Q: How does the starting antibody Fv sit on its target, a YdhG-like domain-containing protein?

Target: MGTVDDYLDGLDPADRDVIGRIYDVARGTVPDTVQGKGYGMPALTYHGSPLLSVMRTKKHIGLYPFSPEAVDAGRPLLAGFDVEKGTVRFQPDTPPPDDAIRAMMAFRRDQIDG

Starting design: VH: QVQLQESGPGLVKPSETLSLTCTVSGFSFSFDSPHWVRQAPGKGLEWLGVIYFTEPEYYNTPFTSRLTISVDTSKNQFSLKLSSVTAADTAVYYCARQDKDGNEHWGQGTLVTVSS VL: EIVLTQSPDFQSVTPKEKVTITCRASQSVDNELHWYQQKPDQSPKLLIKHTSTLESGIPSRFSGSGSGTDFTLTINSLEAEDAATYYCQQDMKTEYTFGQGTKLEIK

Predicted complex (target, then binder):
């Protein structure tokens, strides 16, 4: 069981379902990910670099692709979302669109691959 | 080069709130995930909690009702507050951070004594 | 909570001997097991991360092995400056835990 799976197991069902689905979209965009850590957070990694961490806080869910530029790649599809410190913040009932997640993941994948 | 320095009062009275600040210096973005560890005299290391820069907070279970960790990114500082202290809270308090590559940086530690 | 249990708690050792310290986790931590050294009146110092990766500047006489629940720190040919307390630590979960520590003294 990996770091992301262990984190998901500890969540309330609504948060687990939303966050788990976001990780599934990311895996569909970037194959060959491995679970690990980025800045101590449970994260998907790709080729040894952190790719994505999605975590519940007391006030919101934060989606963090480890790159402000990756967030910018999804920004045309994130109108109305709260973006701060390279993190997309949202509530469980209004997650980012799948296409925004795909754009951010594709950019981060390409950034890691150079 | 990143450096961490704990500061705060060395003496706190029982039942009061222990407050510490960790100042991070050197060239760095505010992407670190700072955490606190303490060590009572002659005892082992005890992890207290973390605040990830994306704002999730996790505390060691016995401390969830008394402990608050917070961050002020404009000052490159993070803080610990521990309420309702007793003599059992006497310890050296360390701040630490882990970067994206798994490298760790620790402060020197600061002794806090809880005594009347 | 993941409990880490070290063995032994204390060992008196002779220079140049091989020293082995074990850490057992109450549940699997995969390879997310790290080793720290702490000398008297000093901050803990990371020796080994992810079970077996030596931190930069750590002498090659230190090594780590294991997986899942059973981990070992080995010091080949102990030196006097290795007298310290050693801790294992896991970050598989968001609530980190440390082992209780193993104190090594030089005879």
């Amino acid at each position: 069981m990996g770091t992301v799976d262990d984190y998901l197991d500890g969540l309330d069902p609504a948060d687990r379902d939303v966050i788990g689905r976001i990780y599934d979209v990311a895996r569909g965009t970037v194959p060959d990910t491995v679970q690990g850590k980025g800045y101590g957070m449970p994260a998907l990694t790709y080729h040894g670099s952190p790719l994505l961490s999605v975590m519940r806080t007391k006030k919101h869910i934060g989606l963090y692709p480890f790159s402000p530029e990756a967030v910018d790649a999804g920004r045309p599809l994130l109108a109305g979302f709260d973006v701060e410190k390279g993190t997309v913040r949202f509530q469980p009932d209004t997650p980012p669109p799948d296409d925004a997640i795909r754009a951010m993941m594709a950019f981060r994948r390409d950034q890691i691959d150079g | 080069q990143v450096q961490l320095q704990e500061s705060g009062p060395g003496l706190v009275k029982p039942s009061e709130t222990l407050s510490l600040t960790c100042t991070v210096s050197g060239f760095s973005f505010s992407f670190d995930s700072p955490h606190w560890v303490r060590q009572a005299p002659g005892k082992g290391l005890e992890w207290l909690g973390v605040i990830y820069f994306t704002e999730p907070e996790y505390y060691n279970t016995p401390f969830t009702s008394r402990l608050t960790i917070s961050v002020d990114t404009s000052k490159n500082q993070f803080s610990l507050k521990l309420s309702s202290v007793t003599a059992a809270d006497t310890a050296v308090y360390y701040c630490a951070r882990q970067d994206k590559d798994g490298n760790e940086h620790w402060g020197q530690g600061t002794l806090v004594t809880v005594s009347s | 909570e993941i409990v880490l249990t070290q063995s032994p708690d204390f060992q008196s050792v002779t220079p140049k001997e091989k020293v082995t310290i074990t850490c057992r986790a109450s549940q699997s931590v995969d390879n997310e097991l790290h080793w720290y050294q702490q000398k008297p009146d000093q901050s803990p110092k990371l020796l080994i991360k992810h079970t077996s990766t030596l931190e930069s500047g750590i002498p090659s006489r230190f090594s780590g092995s294991g997986s899942g629940t059973d981990f070992t720190l080995t010091i080949n040919s102990l030196e006097a400056e290795d007298a310290a307390t050693y801790y294992c630590q896991q970050d598989m979960k968001t609530e980190y835990t440390f082992g209780q520590g193993t104190k090594l003294e030089i005879k």

A: Every structure and effect here comes from computational prediction, not measurement. Numbering is sequential along each chain; H: and L: mark the heavy and light chains, and target residues have no prefix.

CDR-H2 lies across Tyr39, Gly40, Met41, Met55 and Tyr64, with salt bridges to Lys58 and Arg89. CDR-H1 and CDR-H3 also meet Tyr39, while CDR-L3 reaches Lys37, Pro42 and the target's N-terminal region.

Q: What do H:Phe31Asn and L:Thr94Leu do in the first round?

A: H:Phe31 rests against Tyr39, and L:Thr94 against Pro42. The pair is predicted to improve binding, so this becomes the parent, the design that later substitutions build on. H:Asn31 still meets Tyr39, while L:Leu94 reaches Tyr7 as well as Pro42. The larger, nonpolar leucine may suit those rings, though either substitution could be responsible.

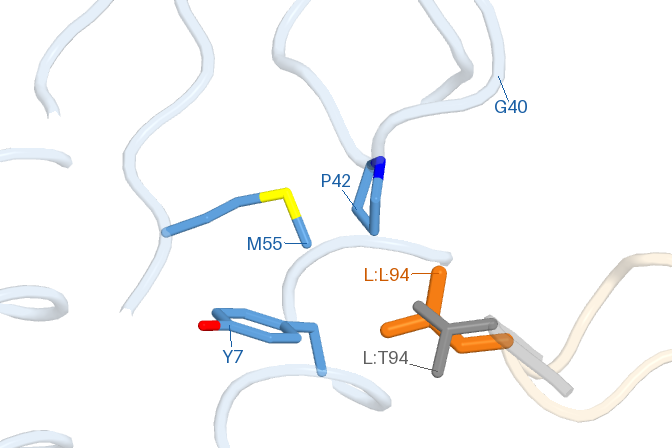
L:Thr94Leu beside Tyr7 and Pro42, with the old side chain gray, the new one orange and target residues blue. Each close-up shows one of several predicted models, with close polar atoms joined by dashes; the text goes by what most predictions agree on, which may be fewer bonds.

Q: What about H:Asn31Phe, H:Glu55Ser and L:Lys93Gly?

A: H:Asn31 touches Tyr39, H:Glu55 hydrogen-bonds to His60 and pairs with Arg89, and L:Lys93 pairs with Asp6. This set is expected to reduce affinity, and the parent stays. H:Phe31 keeps the Tyr39 contact, but H:Ser55 and L:Gly93 only graze the target. Losing both salt bridges with little in return may be the cost.

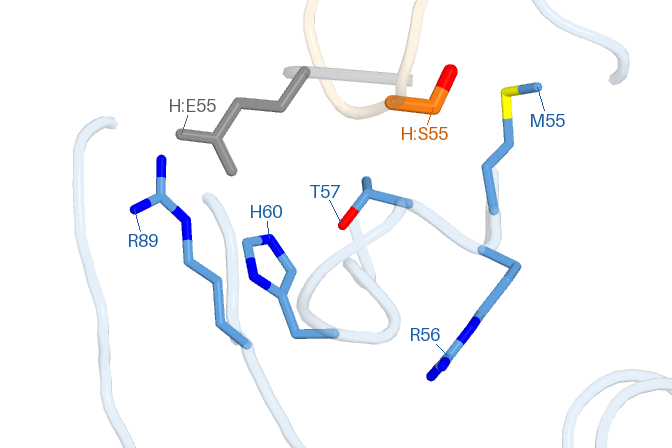
H:Glu55Ser with Thr57, His60 and Arg89.

Q: And H:Pro56Ala with L:Lys93Tyr?

A: The proline lies against Met55 and Thr57, and the lysine bridges to Asp6. Replacing them is expected to enhance affinity, and both substitutions carry forward. The pose shifts: H:Ala56 keeps Met55, L:Tyr93 brushes Met1 and Lys37, H:Glu55 loses its partners and H:Tyr58 leaves Met55. These contacts do not explain the gain.

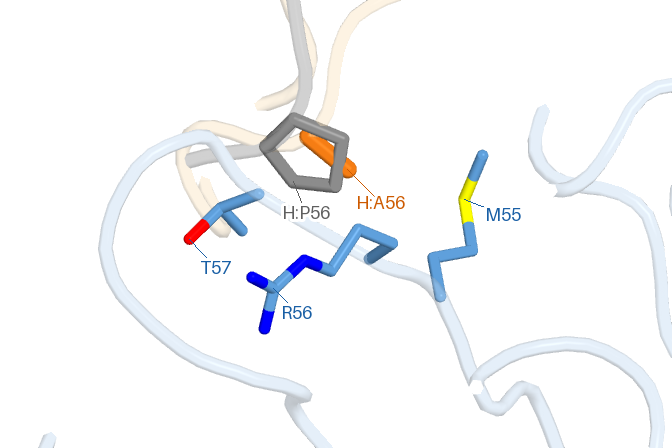
H:Pro56Ala next to Met55, Arg56 and Thr57.

Q: How do H:Asn31Trp and H:Thr54Met fare?

A: In this parent H:Asn31 has no stable contact, and H:Thr54 sits on Met41. The pair is predicted to impair binding and is dropped. H:Trp31 spreads over Tyr39, Phe66, Ser67, Pro68, Lys85 and Gly86, but the pose moves, H:Met54 disengages, and H:Tyr52 and H:Ala56 leave Met55. The added bulk may unseat CDR-H2.

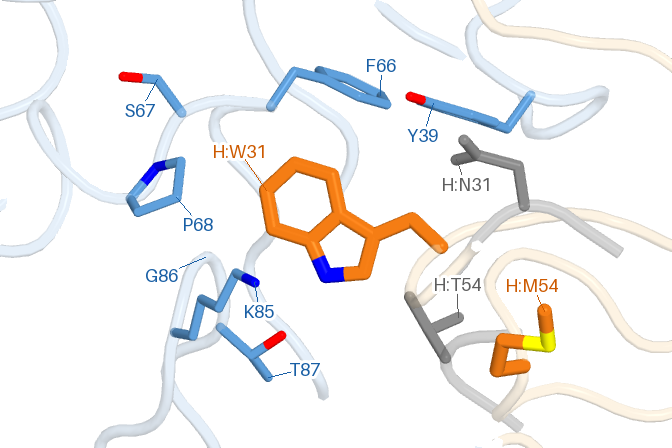
H:Asn31Trp and H:Thr54Met with Tyr39, Phe66, Pro68 and Lys85.

Q: What does H:Tyr52Phe do alone?

A: This CDR-H2 tyrosine contacts Gly40, Met41 and Met55, and hydrogen-bonds to the Gly40 backbone. Removing its hydroxyl is predicted to improve binding, giving a new parent. H:Phe52 keeps the same packing, and H:Glu55 regains Arg89. Burying a hydroxyl means stripping away its water, and beside these methionines the hydrogen bond may not repay that cost.

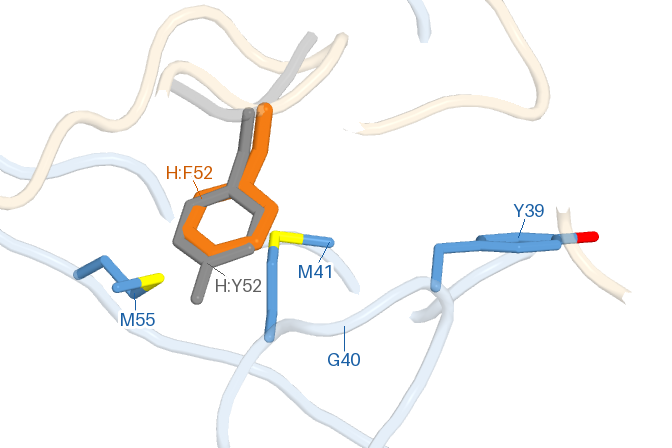
H:Tyr52Phe among Gly40, Met41 and Met55.

Q: What follows from H:Gln98Met and L:Met92Trp?

A: H:Gln98 in CDR-H3 makes no lasting contact, while L:Met92 touches Thr3. Together the substitutions are expected to enhance affinity, and both are kept. H:Met98 stays off the target, but L:Trp92 covers Thr3, Gly36 and Lys37. Its broad ring may outweigh the accompanying loss of salt bridges to Lys37 and of the H:Lys100 contact with Tyr39, although an indirect effect of H:Met98 is possible.

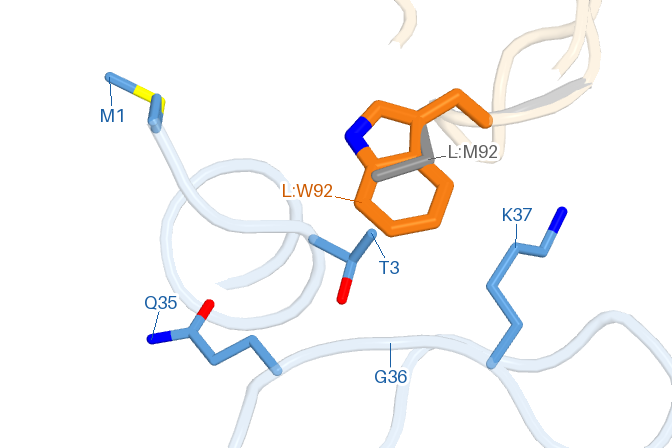
L:Met92Trp beside Thr3, Gly36 and Lys37.

Q: And H:Asn31Ile with H:Thr54Ser?

A: H:Asn31 now meets Tyr39, and H:Thr54 lies against Met41 and Tyr64. This round is expected to reduce affinity, so the parent stands. H:Ile31 loses Tyr39, and H:Ser54, a methyl group smaller than threonine, retains only Met41. Either loss could matter more than the contacts that CDR-L3 picks up.

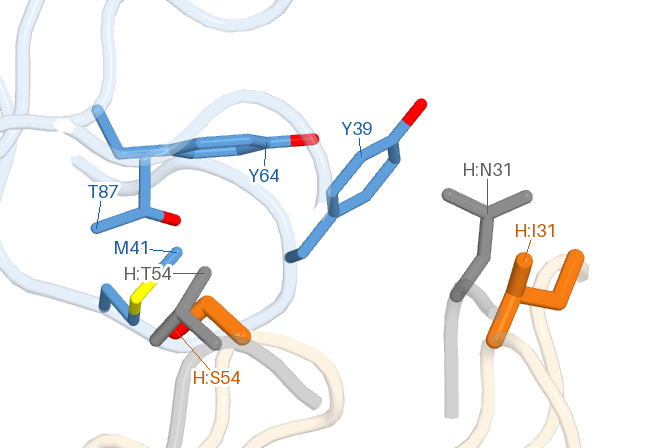
H:Thr54Ser and H:Asn31Ile with Tyr39, Met41 and Tyr64.

Q: What about H:Phe53Thr, H:Tyr59Phe and L:Tyr93Arg?

A: H:Phe53 nestles among Tyr39, Met41 and Tyr64, and H:Tyr59 leans on Lys58. L:Tyr93 touches Asp6 and hydrogen-bonds to the Met1 backbone. The combination is predicted to impair binding severely and is discarded. H:Thr53 keeps only Tyr64, H:Phe59 loses Lys58, and L:Arg93 forms a salt bridge with Asp6. That charge pair probably cannot replace so much aromatic packing.

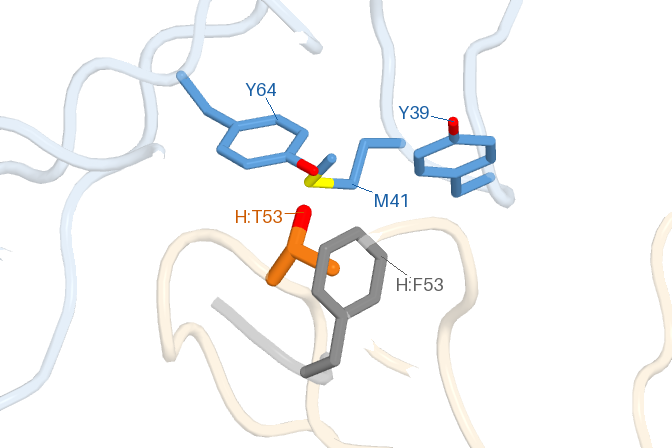
H:Phe53Thr among Tyr39, Met41 and Tyr64.

Q: What happens with L:Trp92Tyr by itself?

A: The tryptophan spans Thr3, Gly36 and Lys37. Predicted binding is essentially unchanged, and the parent keeps L:Trp92. Tyrosine holds only Thr3, but L:Asp91 gains a salt bridge to Lys37 and L:Tyr93 settles against Met1, which may compensate.

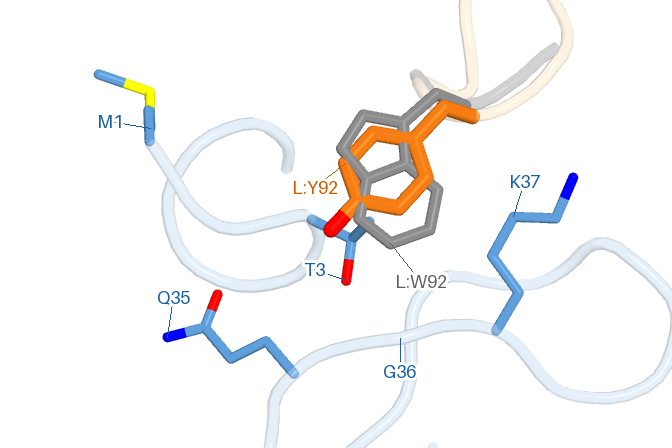
L:Trp92Tyr with Thr3, Gly36 and Lys37.

Q: How about H:Thr54Ser, H:Tyr59Phe and L:Tyr93Phe?

A: H:Thr54 contacts Met41 and Tyr64, H:Tyr59 meets Lys58, and L:Tyr93 engages Met1 and Asp6. These substitutions are expected to reduce affinity sharply, and none is kept. The modelled pose is too uncertain to read contacts from. Both tyrosines lose their hydroxyls and the threonine its methyl, but which matters is unresolved.

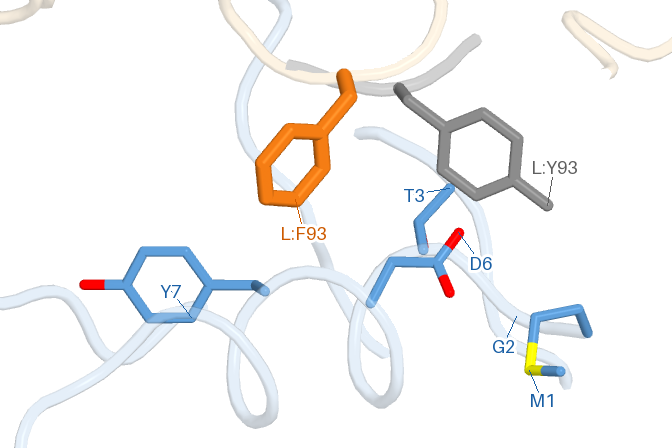
L:Tyr93Phe with Met1, Thr3 and Asp6.

Q: And L:Asp91His with L:Trp92Gln?

A: L:Asp91 hydrogen-bonds through its backbone to Lys37, beside the tryptophan on Thr3, Gly36 and Lys37. The pair is predicted to impair binding, leaving the parent in place. L:His91 preserves the backbone bond, whereas L:Gln92 merely skims Thr3 and Lys37. Losing the aromatic surface is a plausible cause, as is removing a negative charge near Lys37.

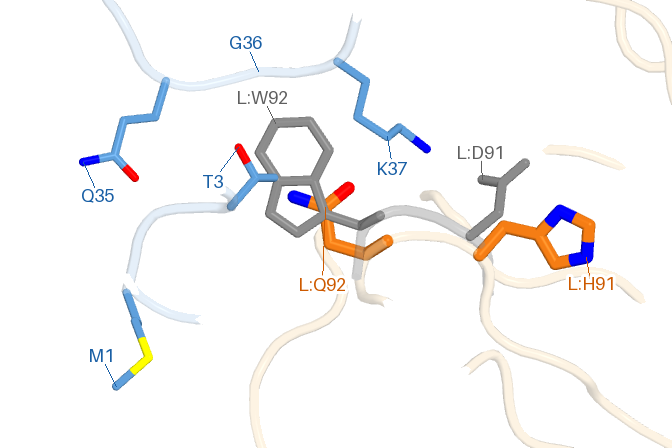
L:Trp92Gln and L:Asp91His near Thr3, Gly36 and Lys37.

Q: What does H:Glu55Gly do?

A: The glutamate forms a salt bridge with Arg89. Expected affinity stays about level, and the parent is retained. H:Gly55 only brushes Thr57, and H:Asn31 slips off Tyr39. The bridge seems to contribute little, as is common when water competes for the charges.

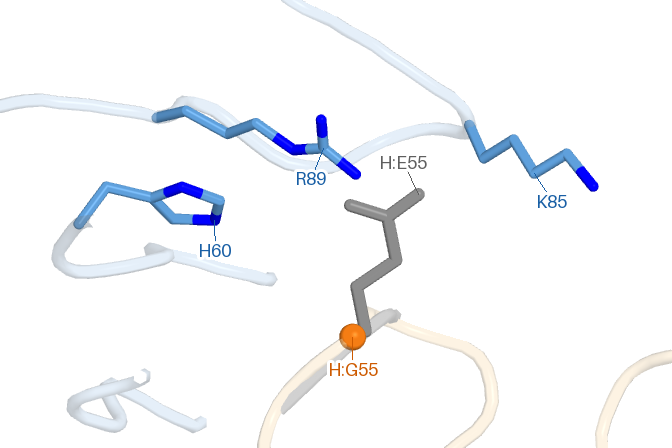
H:Glu55Gly with His60, Lys85 and Arg89.

Q: What about H:Glu57Gly and L:Tyr93Lys?

A: H:Glu57 lightly touches Arg56, Thr57 and Lys58, while L:Tyr93 holds Met1 and Asp6. This round is predicted to impair binding greatly and is set aside. No reliable pose emerges, so contacts offer no explanation. Earlier parents carry L:Lys93, which hints that glycine loosens CDR-H2 or that the present pose depends more on the tyrosine.

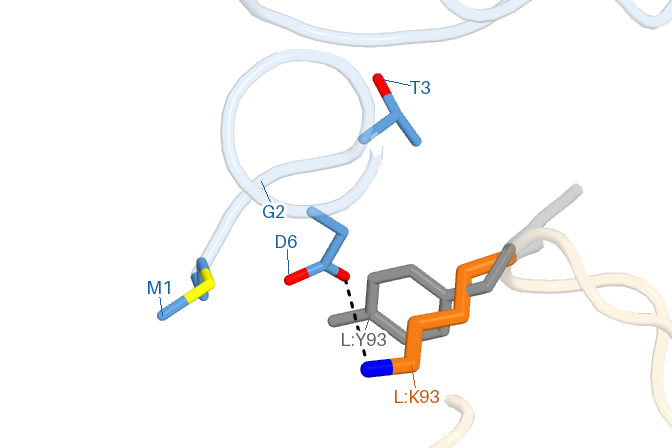
L:Tyr93Lys with Met1, Gly2, Thr3 and Asp6.

Q: And if H:Glu55Gly comes with L:Tyr93Ser?

A: The glutamate pairs with Arg89, and the tyrosine meets Asp6 and the Met1 backbone. Changing both is expected to reduce affinity, so neither carries forward. H:Gly55 again grazes Thr57, while L:Ser93 hydrogen-bonds to Asp6 and loses Met1. Since H:Glu55Gly alone is about neutral, the missing tyrosine is the likely cause.

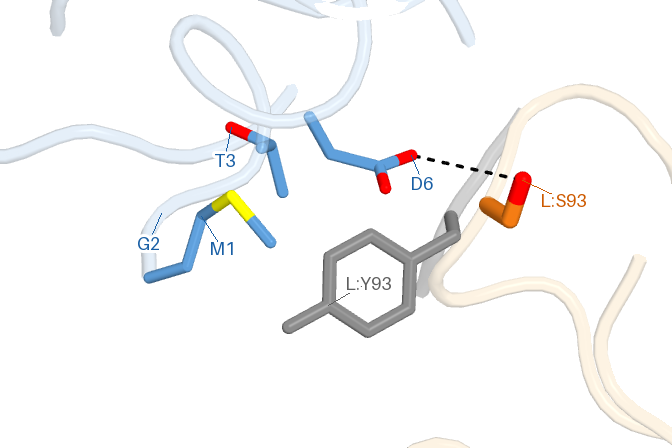
L:Tyr93Ser near Met1 and Asp6.

Q: How do H:Thr54Val and H:Tyr59His fare?

A: The threonine rests on Met41 and Tyr64, and the tyrosine on Lys58. The pair is predicted to impair binding markedly, and the parent stays. H:Val54 keeps only Met41, H:His59 has no stable contact, and H:Glu55 loses Arg89. Valine resembles threonine in shape, so the hydroxyl may matter, but the loss of H:Tyr59 could equally be responsible.

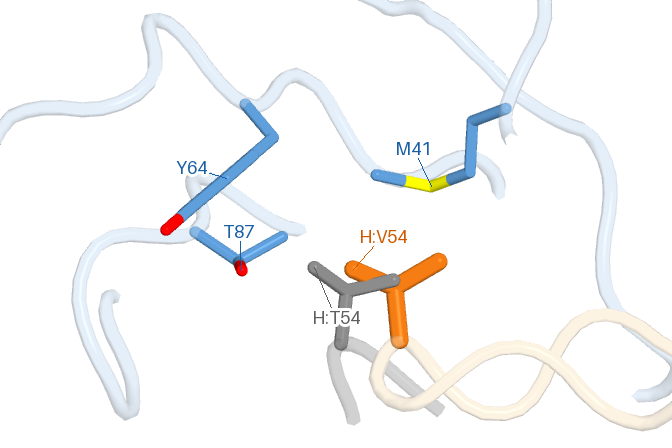
H:Thr54Val beside Met41, Tyr64 and Thr87.

Q: What about H:Pro34Ser, H:Lys100Glu and L:Asp30Glu?

A: These sit in CDR-H1, CDR-H3 and CDR-L1, and none consistently touches the target in the parent. The set is expected to enhance affinity and is kept. Only H:Glu100 makes contact, against Tyr39. Elsewhere H:Glu57 gains a hydrogen bond to the Lys58 backbone, and L:Leu94 regains Pro42. The loops may settle more favorably, though no single substitution can be credited.

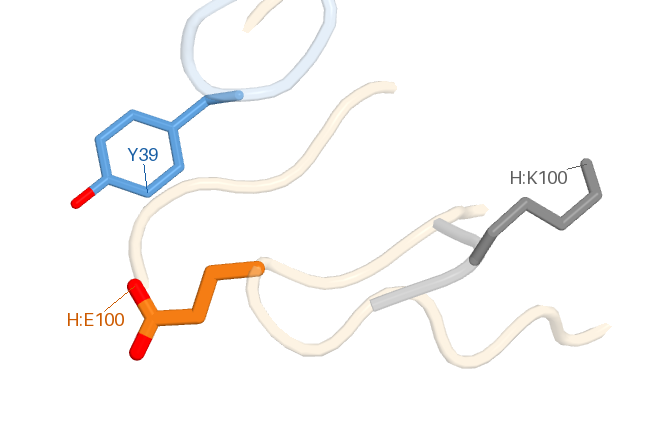
H:Lys100Glu beside Tyr39, with the old binder laid onto the new pose.

Q: Which design is best overall?

A: The one from that round, which has a confidently modelled interface and is predicted to bind far better than the start. It carries H:Phe31Asn, H:Pro34Ser, H:Tyr52Phe, H:Pro56Ala, H:Gln98Met, H:Lys100Glu, L:Asp30Glu, L:Met92Trp, L:Lys93Tyr and L:Thr94Leu.

Final design: VH: QVQLQESGPGLVKPSETLSLTCTVSGFSFSNDSSHWVRQAPGKGLEWLGVIFFTEAEYYNTPFTSRLTISVDTSKNQFSLKLSSVTAADTAVYYCARMDEDGNEHWGQGTLVTVSS VL: EIVLTQSPDFQSVTPKEKVTITCRASQSVENELHWYQQKPDQSPKLLIKHTSTLESGIPSRFSGSGSGTDFTLTINSLEAEDAATYYCQQDWYLEYTFGQGTKLEIK

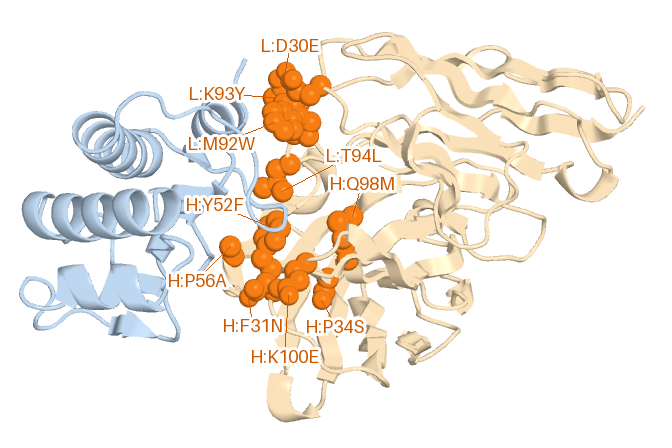
The final complex, target pale blue and binder pale orange, with side chains that differ from the start as orange spheres.

Q: So what does this target want from a binder?

A: The predictions favor aromatic packing in two areas. In CDR-H2, H:Phe52 and H:Phe53 cover the patch around Met41, with phenylalanine preferred to tyrosine at H:52. In CDR-L3, they favor tryptophan or tyrosine at L:92 against Thr3, tyrosine at L:93 by Met1 and Asp6, and probably leucine at L:94 against Tyr7 and Pro42.

They also favor keeping H:Thr54 by Tyr64, H:Tyr59 by Lys58, and the polar H:Asn31 and H:Glu100 by Tyr39, although that evidence comes only from combined substitutions. The salt bridge from H:Glu55 looks dispensable. The changes to avoid appear to be adding bulk at H:31 and H:54 together, and trading interface rings for small polar or charged side chains.